The target is a thioredoxin-like fold domain-containing protein from Clostridia, possibly a single domain of the full protein.

Target sequence: MNIKVLGSGCMKCNKLEELVKEVVGEMGVDAKIEKITDIKEIAKTGILMTPGLVIDNEVKASGKLPSKAEVTQMITSVLAK

Starting nanobody, numbered sequentially along the chain: QVQLQESGGGLVQAGGSLRLSCAASGTSIRIYNAGWYRQAPGKEREFVAAIFSSGVISYADSVKGRFTISRDNAKNTVYLQMNSLKPEDTAVYYCAVARYDEDDGEPLLYWGQGTQVTVSS

In silico complex, binder last:
């Protein structure tokens, strides 16, 4: 599982990264978590607002900080594939 | 109050061209990221093109080489030049502007109401 947190070091972006790490650890999922701050890389995803959350190349959130429950659901949904 | 008004849509033959405009009021678009998105009936809205306040530009693979996004800050307008149009480009096209949230404050995202583009074979 490849998880990308998109944002240029903003407070919400840092909180999202920490939240993703917490959920992955609690679920025991083997995931690679990357923080993407380069504007060119962010633009390639097609989002206009940070923070962004991309799981296995699918945009899951843009412009808001999802709740812990929402992140858990997003990861669970990807695992159920 | 930020408002976006799209224009330039219509019916065009395959291989033809259209230029979409998105005129903004209530703010200067210079500090916003801007983008074009489209939605065909029964499909999810999809990314077409973006131009960031930094000047960085991105396109969806399906439109690269055919579409060009630009902005004119003096006219407070974002453009999408669409060339070599295909029937698959038929959709409602939406303009959006968003401000990059640096540390606090509410995210700012505004959408236009959409303009229909229909490409006939």
């Amino acid at each position: 599982m490849n998880i990308k947190v998109l944002g240029s070091g903003c407070m919400k972006c840092n909180k999202l990264e920490e939240l993703v790490k917490e959920v992955v650890g609690e679920m025991g999922v083997d995931a690679k978590i990357e923080k993407i701050t380069d504007i060119k890389e962010i633009a390639k995803t097609g989002i206009l607002m940070t923070p962004g959350l991309v799981i296995d190349n699918e945009v899951k959130a843009s412009g808001k900080l999802p709740s812990k429950a929402e992140v858990t659901q997003m990861i669970t949904s990807v695992l159920a594939k | 109050q930020v408002q976006l008004q799209e224009s330039g849509g219509g019916l065009v033959q395959a291989g033809g061209s259209l230029r979409l405009s998105c005129a903004a009021s209530g703010t200067s678009i210079r500090i916003y990221n801007a983008g074009w998105y489209r939605q065909a009936p029964g499909k999810e809205r999809e990314f077409v093109a973006a131009i960031f306040s930094s000047g960085v530009i991105s396109y969806a693979d399906s439109v690269k080489g055919r579409f060009t996004i630009s902005r004119d800050n003096a006219k407070n307008t974002v453009y999408l030049q669409m060339n070599s149009l295909k029937p698959e480009d038929t959709a409602v096209y939406y303009c959006a502007v968003a401000r990059y949230d640096e540390d606090d404050g509410e995210p700012l995202l505004y959408w236009g109401q959409g303009t229909q583009v229909t490409v006939s074979s």

All structures and binding effects described here are computed predictions, not measurements.

## Variant 1: S58T and G105I

The first variant combines S58T in CDR2 with G105I in CDR3, and it ranks worse than its parent, the starting nanobody. In the parent, S58 only grazes the target's helical residues A43 and K44, and G105 grazes target K12. Both mutations introduce β-branched side chains, which add bulk close to the backbone. The variant cannot be placed on the target reliably, and either mutation could be responsible.

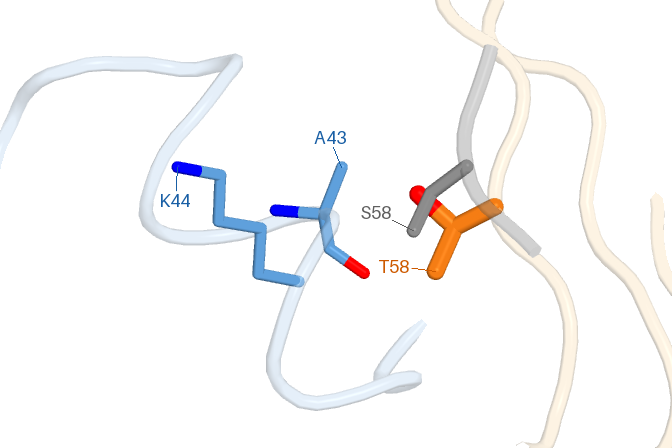
S58T beside target A43 and K44, with the old side chain in gray, the new one in orange and target residues in blue. In every panel, a dashed line is a polar contact in that particular model; the text counts only contacts that most of the models share.

## Variant 2: V56W

With V56W in CDR2, the nanobody is expected to be a weaker binder. The parent's valine rests against target I39, a compact hydrophobic pairing. Tryptophan is also hydrophobic but much larger, and no dependable binding geometry emerges for it. The indole ring may be too big for this spot on the helix.

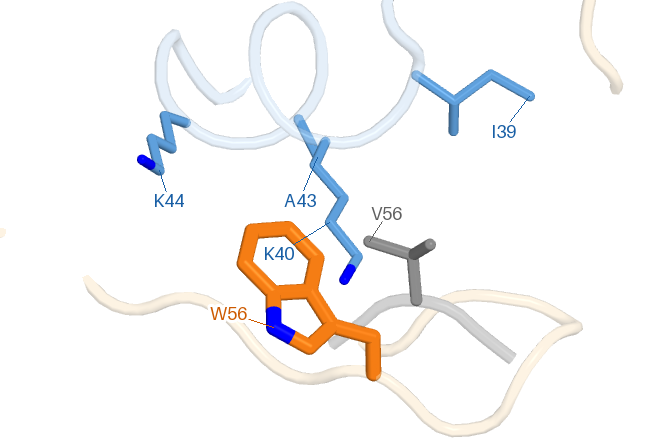
V56W with target I39, K40, A43 and K44.

## Variant 3: A98L

The CDR3 mutation A98L ranks worse. The methyl group of A98 sits against L48 and M49 in a target loop, while the leucine variant has no well-defined placement. A plausible reading is that alanine already fills the available space.

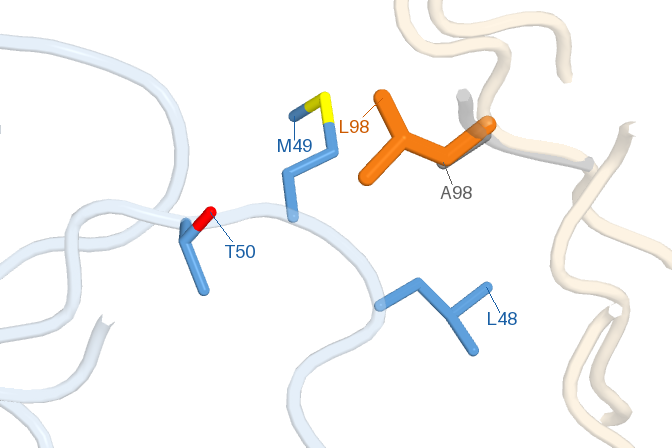
A98L, overlaid on the parent's pose, with target L48, M49 and T50.

## Variant 4: A50F

Placing phenylalanine in CDR2 through A50F gives a variant that is expected to bind more weakly. A50 makes only marginal contact with target L48, which suggests room for a larger group. Yet the modelled complex becomes uncertain, perhaps because a rigid aromatic ring does not match the shape of that space.

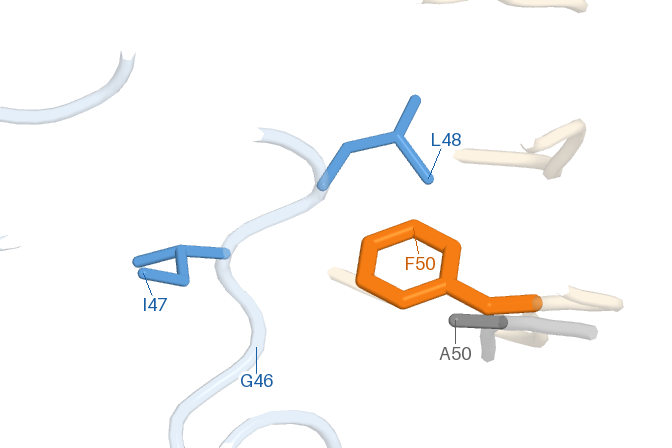
A50F with target G46, I47 and L48.

## Variant 5: A50L and Y100R

Combining A50L in CDR2 with Y100R in CDR3 yields a variant that ranks far better. Where alanine scarcely reached target L48, leucine nestles against A43, G46 and L48. Its flexible aliphatic side chain seems to fit where phenylalanine did not.

At binder position 100, tyrosine lay against target T50, whereas arginine hydrogen-bonds to the backbone of target T50 and G63. Its long reach and guanidinium donors suit exposed loop carbonyls, although it also brings positive charge near target K12. The gain cannot be divided between the mutations, and both are carried into the new parent.

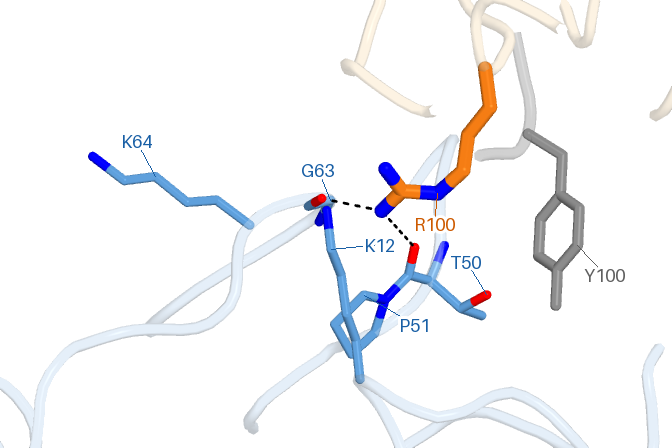
Y100R, with the old binder overlaid on the new pose, among target K12, T50, P51, G63 and K64.

## Variant 6: N33L and L109I

N33L in CDR1 together with L109I in CDR3 is expected to make a much weaker binder. The parent's N33 lies against target L48 and hydrogen-bonds to its backbone, while L109 now only brushes L48 and M49. The variant lacks a reliable pose. Leucine has no polar group to replace the asparagine amide, which makes N33L the more obvious suspect, but its effect is not isolated.

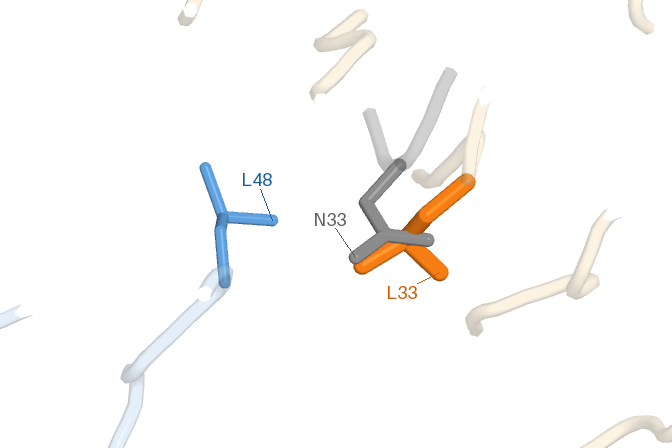
N33L beside target L48.

## Variant 7: S58A and P107Y

The pair S58A in CDR2 and P107Y in CDR3 ranks better. Proline contacted only target M49. Tyrosine keeps that contact and extends across target S62, G63 and K64, a stretch where a strand runs into a loop and a broad ring can plausibly lie flat.

In the parent, S58 hydrogen-bonds to the backbone of target A43. Alanine gives up this bond but still touches A43, and binder A98 loses contact with M49. The wider footprint of Y107 may outweigh these losses, though neither mutation is tested alone. This variant becomes the parent.

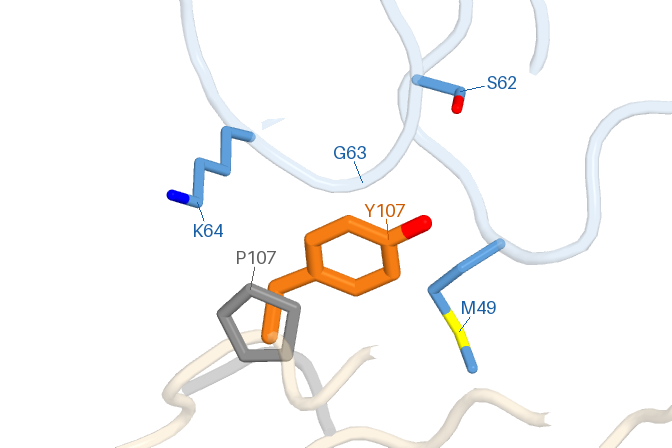
P107Y with target M49, S62, G63 and K64.

## Variant 8: R100I

On its own, R100I ranks far worse. Isoleucine contacts target M49 and removes the positive charge near K12, but its side chain cannot hydrogen-bond to the backbone of target T50 and G63. Binder Y107 also loses contact with S62. Elsewhere, A98 regains M49 and the backbone of G105 bonds to K12, without making up the difference. The arginine's hydrogen bonds appear to be worth more than any repulsion it causes.

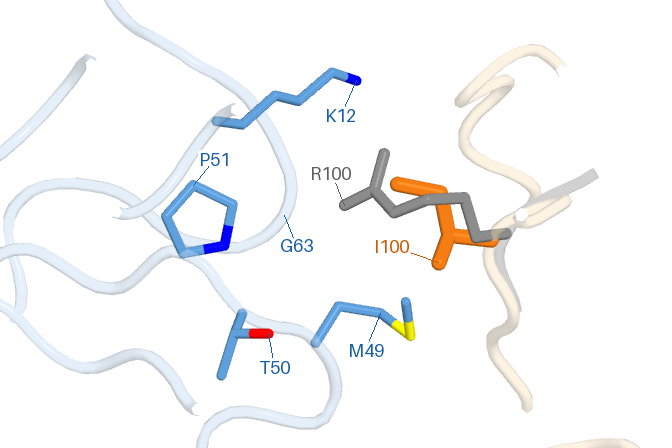
R100I with target K12, M49, T50, P51 and G63.

## Variant 9: R100Y and Y107D

A much weaker binder is expected when R100Y is paired with Y107D, both in CDR3. The restored tyrosine only skims target C10, K12 and T50, and the arginine's backbone bonds are gone. The short aspartate retains M49 but no longer covers S62, G63 and K64. Binder V56 gains contact with target K40 and A98 with M49, but both mutated positions lose their hold around G63, which probably explains the drop.

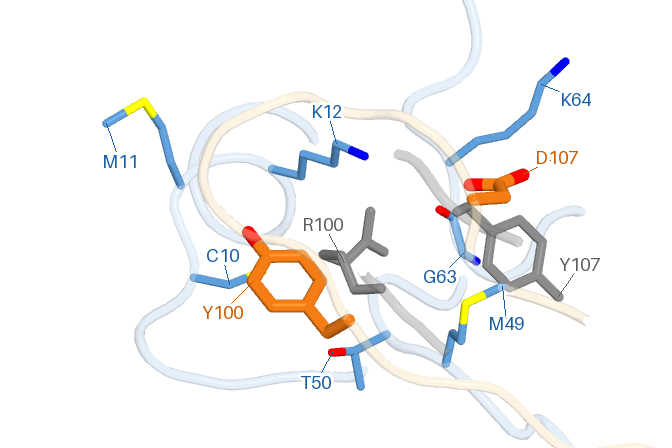
R100Y and Y107D with target C10, M11, K12, M49, T50, G63 and K64.

## Variant 10: N33Q and V56R

The variant carrying N33Q and V56R ranks far worse, and its position on the target is uncertain. Glutamine preserves the amide with which N33 bonds to the backbone of target L48, but holds it one methylene farther out. Arginine replaces the valine against target I39 with a long, charged side chain. Either could spoil a close fit.

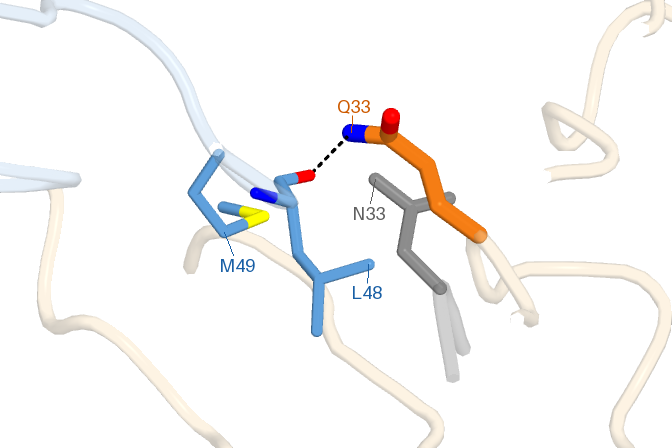
N33Q with target L48 and M49.

## Variant 11: F52Y

F52Y in CDR2 is expected to produce a stronger binder. Phenylalanine lies against target I39, A43 and L48, between the helix and the following loop. Tyrosine preserves these contacts and adds a hydrogen bond to the backbone of target I47. Because the only chemical difference is a hydroxyl group, that bond is the likely source of the gain. Y52 is carried into the new parent.

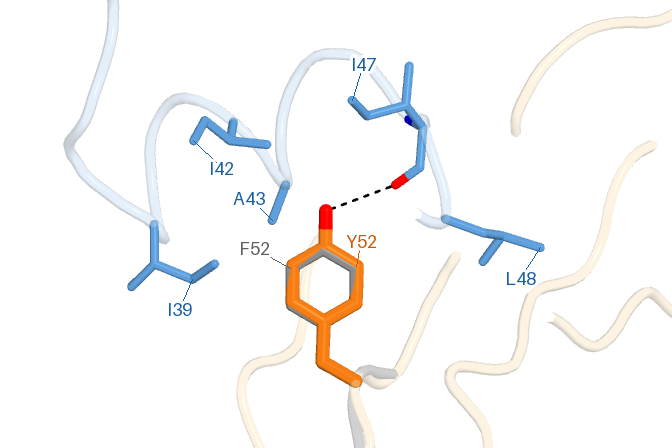
F52Y with target I39, I42, A43, I47 and L48.

## Variant 12: Y52F and G105D

Reverting with Y52F while adding G105D ranks worse. The ring still meets target I39, A43 and L48, but the bond to the I47 backbone disappears. Where glycine hardly touched target K12, D105 forms a salt bridge with it and a hydrogen bond through its own backbone. These interactions apparently fail to offset the lost hydroxyl, although the effect of G105D alone remains unknown.

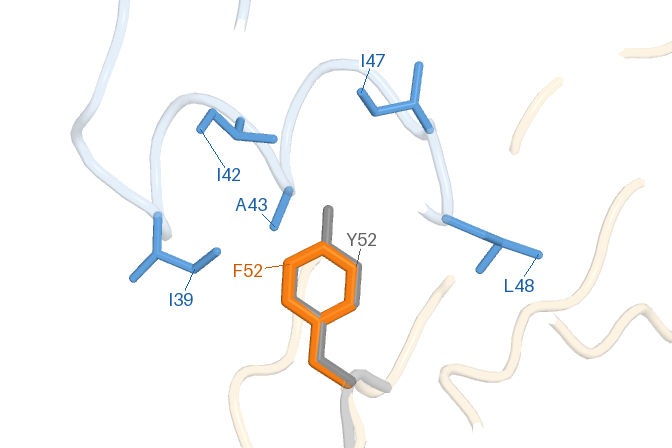
Y52F with target I39, I42, A43, I47 and L48.

## Variant 13: L50Y and Y107L

Exchanging residue types through L50Y and Y107L is expected to give a far weaker binder. The parent's L50 fits against target A43, G46 and L48, and its Y107 spans M49 and S62 through K64. No trustworthy complex is obtained for the variant. The result echoes A50F in suggesting that binder position 50 accommodates a ring poorly, but the loss of the Y107 ring could matter as much.

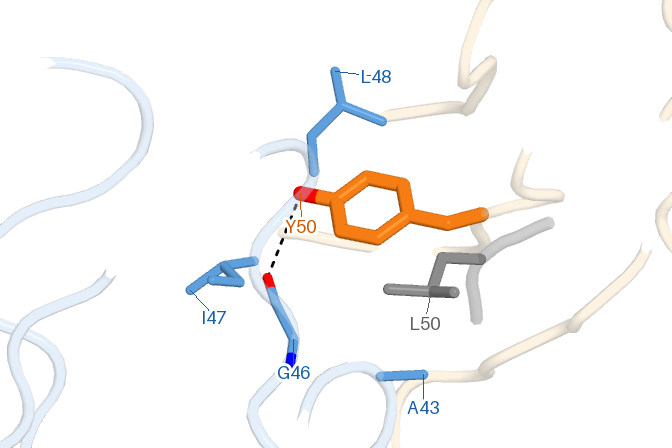
L50Y with target A43, G46, I47 and L48.

## Variant 14: A58R and G105R

Introducing arginines through A58R and G105R ranks far worse. R58 extends alanine's contact with target A43 to include K44, and the backbone of R105 bonds to K12, which glycine only grazed. However, binder L50 loses contact with target L48. Both arginines also sit near target lysines, so charge repulsion and disturbed packing are both possible causes.

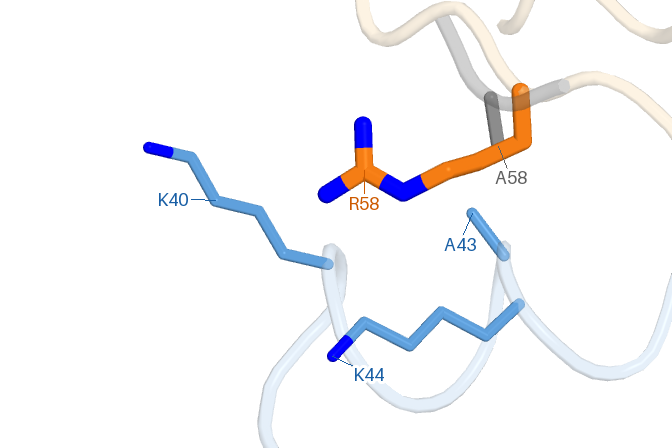
A58R with target K40, A43 and K44.

## Variant 15: N33K

N33K alone is expected to be a much weaker binder. Like asparagine, lysine touches target L48 and bonds to its backbone, but its neighbors suffer. Binder L50 and Y52 both lose contact with L48, and Y52 loses its bond to target I47.

New interactions appear between binder V56 and target K40, binder R100 and target T50, and binder E106 and target K12, the last a salt bridge. They do not compensate. The longer side chain seems to preserve its own contacts at the expense of the packing around L48.

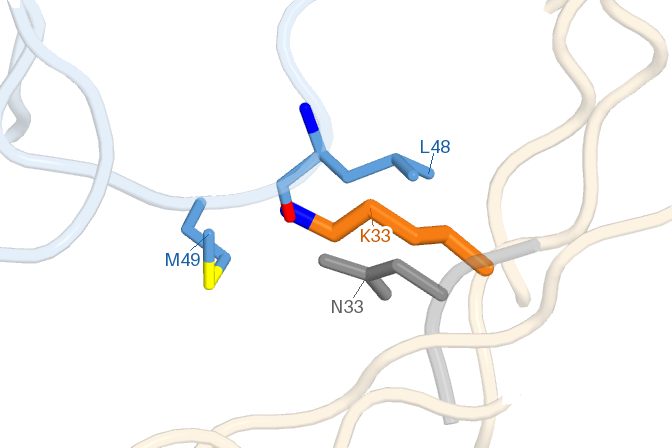
N33K with target L48 and M49.

## Variant 16: A58W

With A58W, the nanobody ranks far worse. Tryptophan touches target K44 as well as A43, yet binder L50 again loses contact with target L48. The same pattern accompanied R58. Since tryptophan is neutral, bulk at position 58 may be enough to disturb the neighboring hydrophobic contacts.

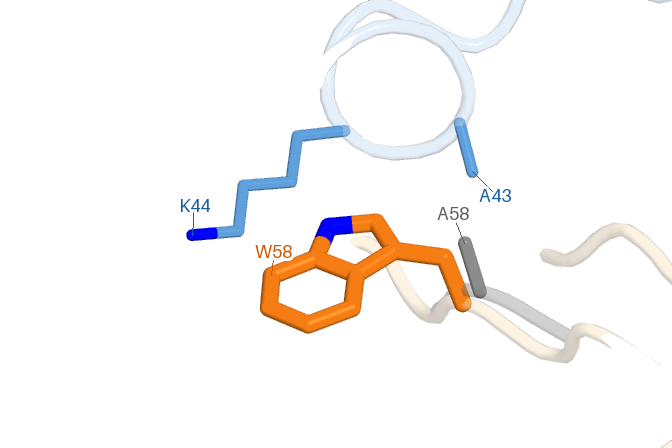
A58W with target A43 and K44.

## Variant 17: L50A and R100D

L50A combined with R100D ranks worse. Alanine gives up leucine's fit against target A43, G46 and L48, keeping only a slight touch on L48. Aspartate has the opposite charge to target K12 but forms no salt bridge with it. It merely brushes L48, and the backbone bonds to target T50 and G63 are lost.

Binder Y107 also loses S62, while V56, A58 and A98 pick up target K40, K44 and M49, respectively. The losses plausibly account for the decline, but the contacts do not explain why it is milder than with R100I alone.

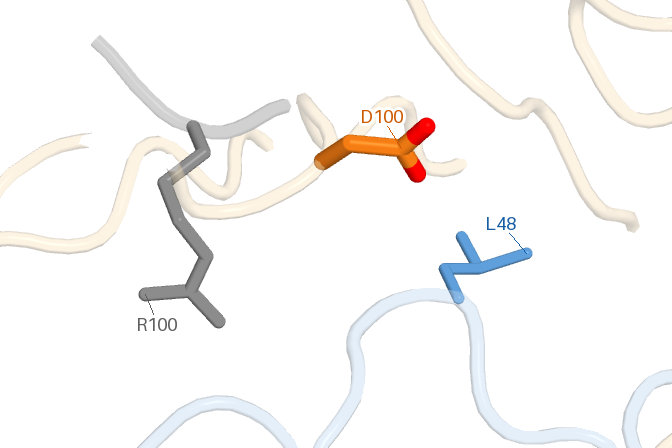
R100D, with the old binder overlaid on the new pose, beside target L48.

## The resulting design

The best design overall is variant 11, which carries A50L, F52Y, S58A, Y100R and P107Y. It ranks far better than the starting nanobody, and its interface is predicted with confidence.

Final sequence: QVQLQESGGGLVQAGGSLRLSCAASGTSIRIYNAGWYRQAPGKEREFVALIYSSGVIAYADSVKGRFTISRDNAKNTVYLQMNSLKPEDTAVYYCAVARRDEDDGEYLLYWGQGTQVTVSS

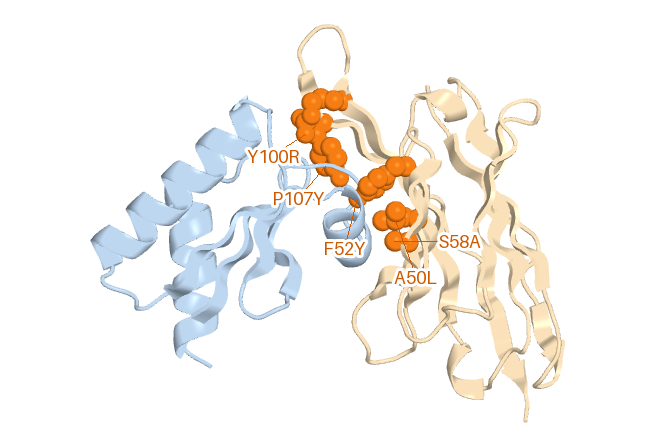
The whole final complex, with the target in pale blue, the binder in pale orange and the side chains that differ from the start as orange spheres.

## What the target wants

The predictions favor a binder that surrounds target L48 and hydrogen-bonds to the nearby loop backbone. Binder N33 supplies a short amide for the L48 backbone, and Y52 supplies a ring for I39, A43 and L48 together with a hydroxyl for the I47 backbone. Position 50 does best with a medium aliphatic side chain such as leucine. The framework residues Y37 and F47, which were never varied, meet target G46, with Y37 also touching L48.

Around this center, compact side chains are favored: valine at binder position 56 and alanine at 58 and 98. In CDR3, the predictions favor arginine at 100 for the backbone of target T50 and G63, and tyrosine at 107 across M49 and S62 through K64. The evidence for L50, A58 and Y107 rests partly on paired mutations.

The changes to avoid are replacing N33 or R100, placing an aromatic ring at binder position 50, and adding bulk at 56, 58 or 98. No variant that gains a bond to target K12 ranks better, and extra contacts at the edge are a poor trade when they come with looser packing around L48.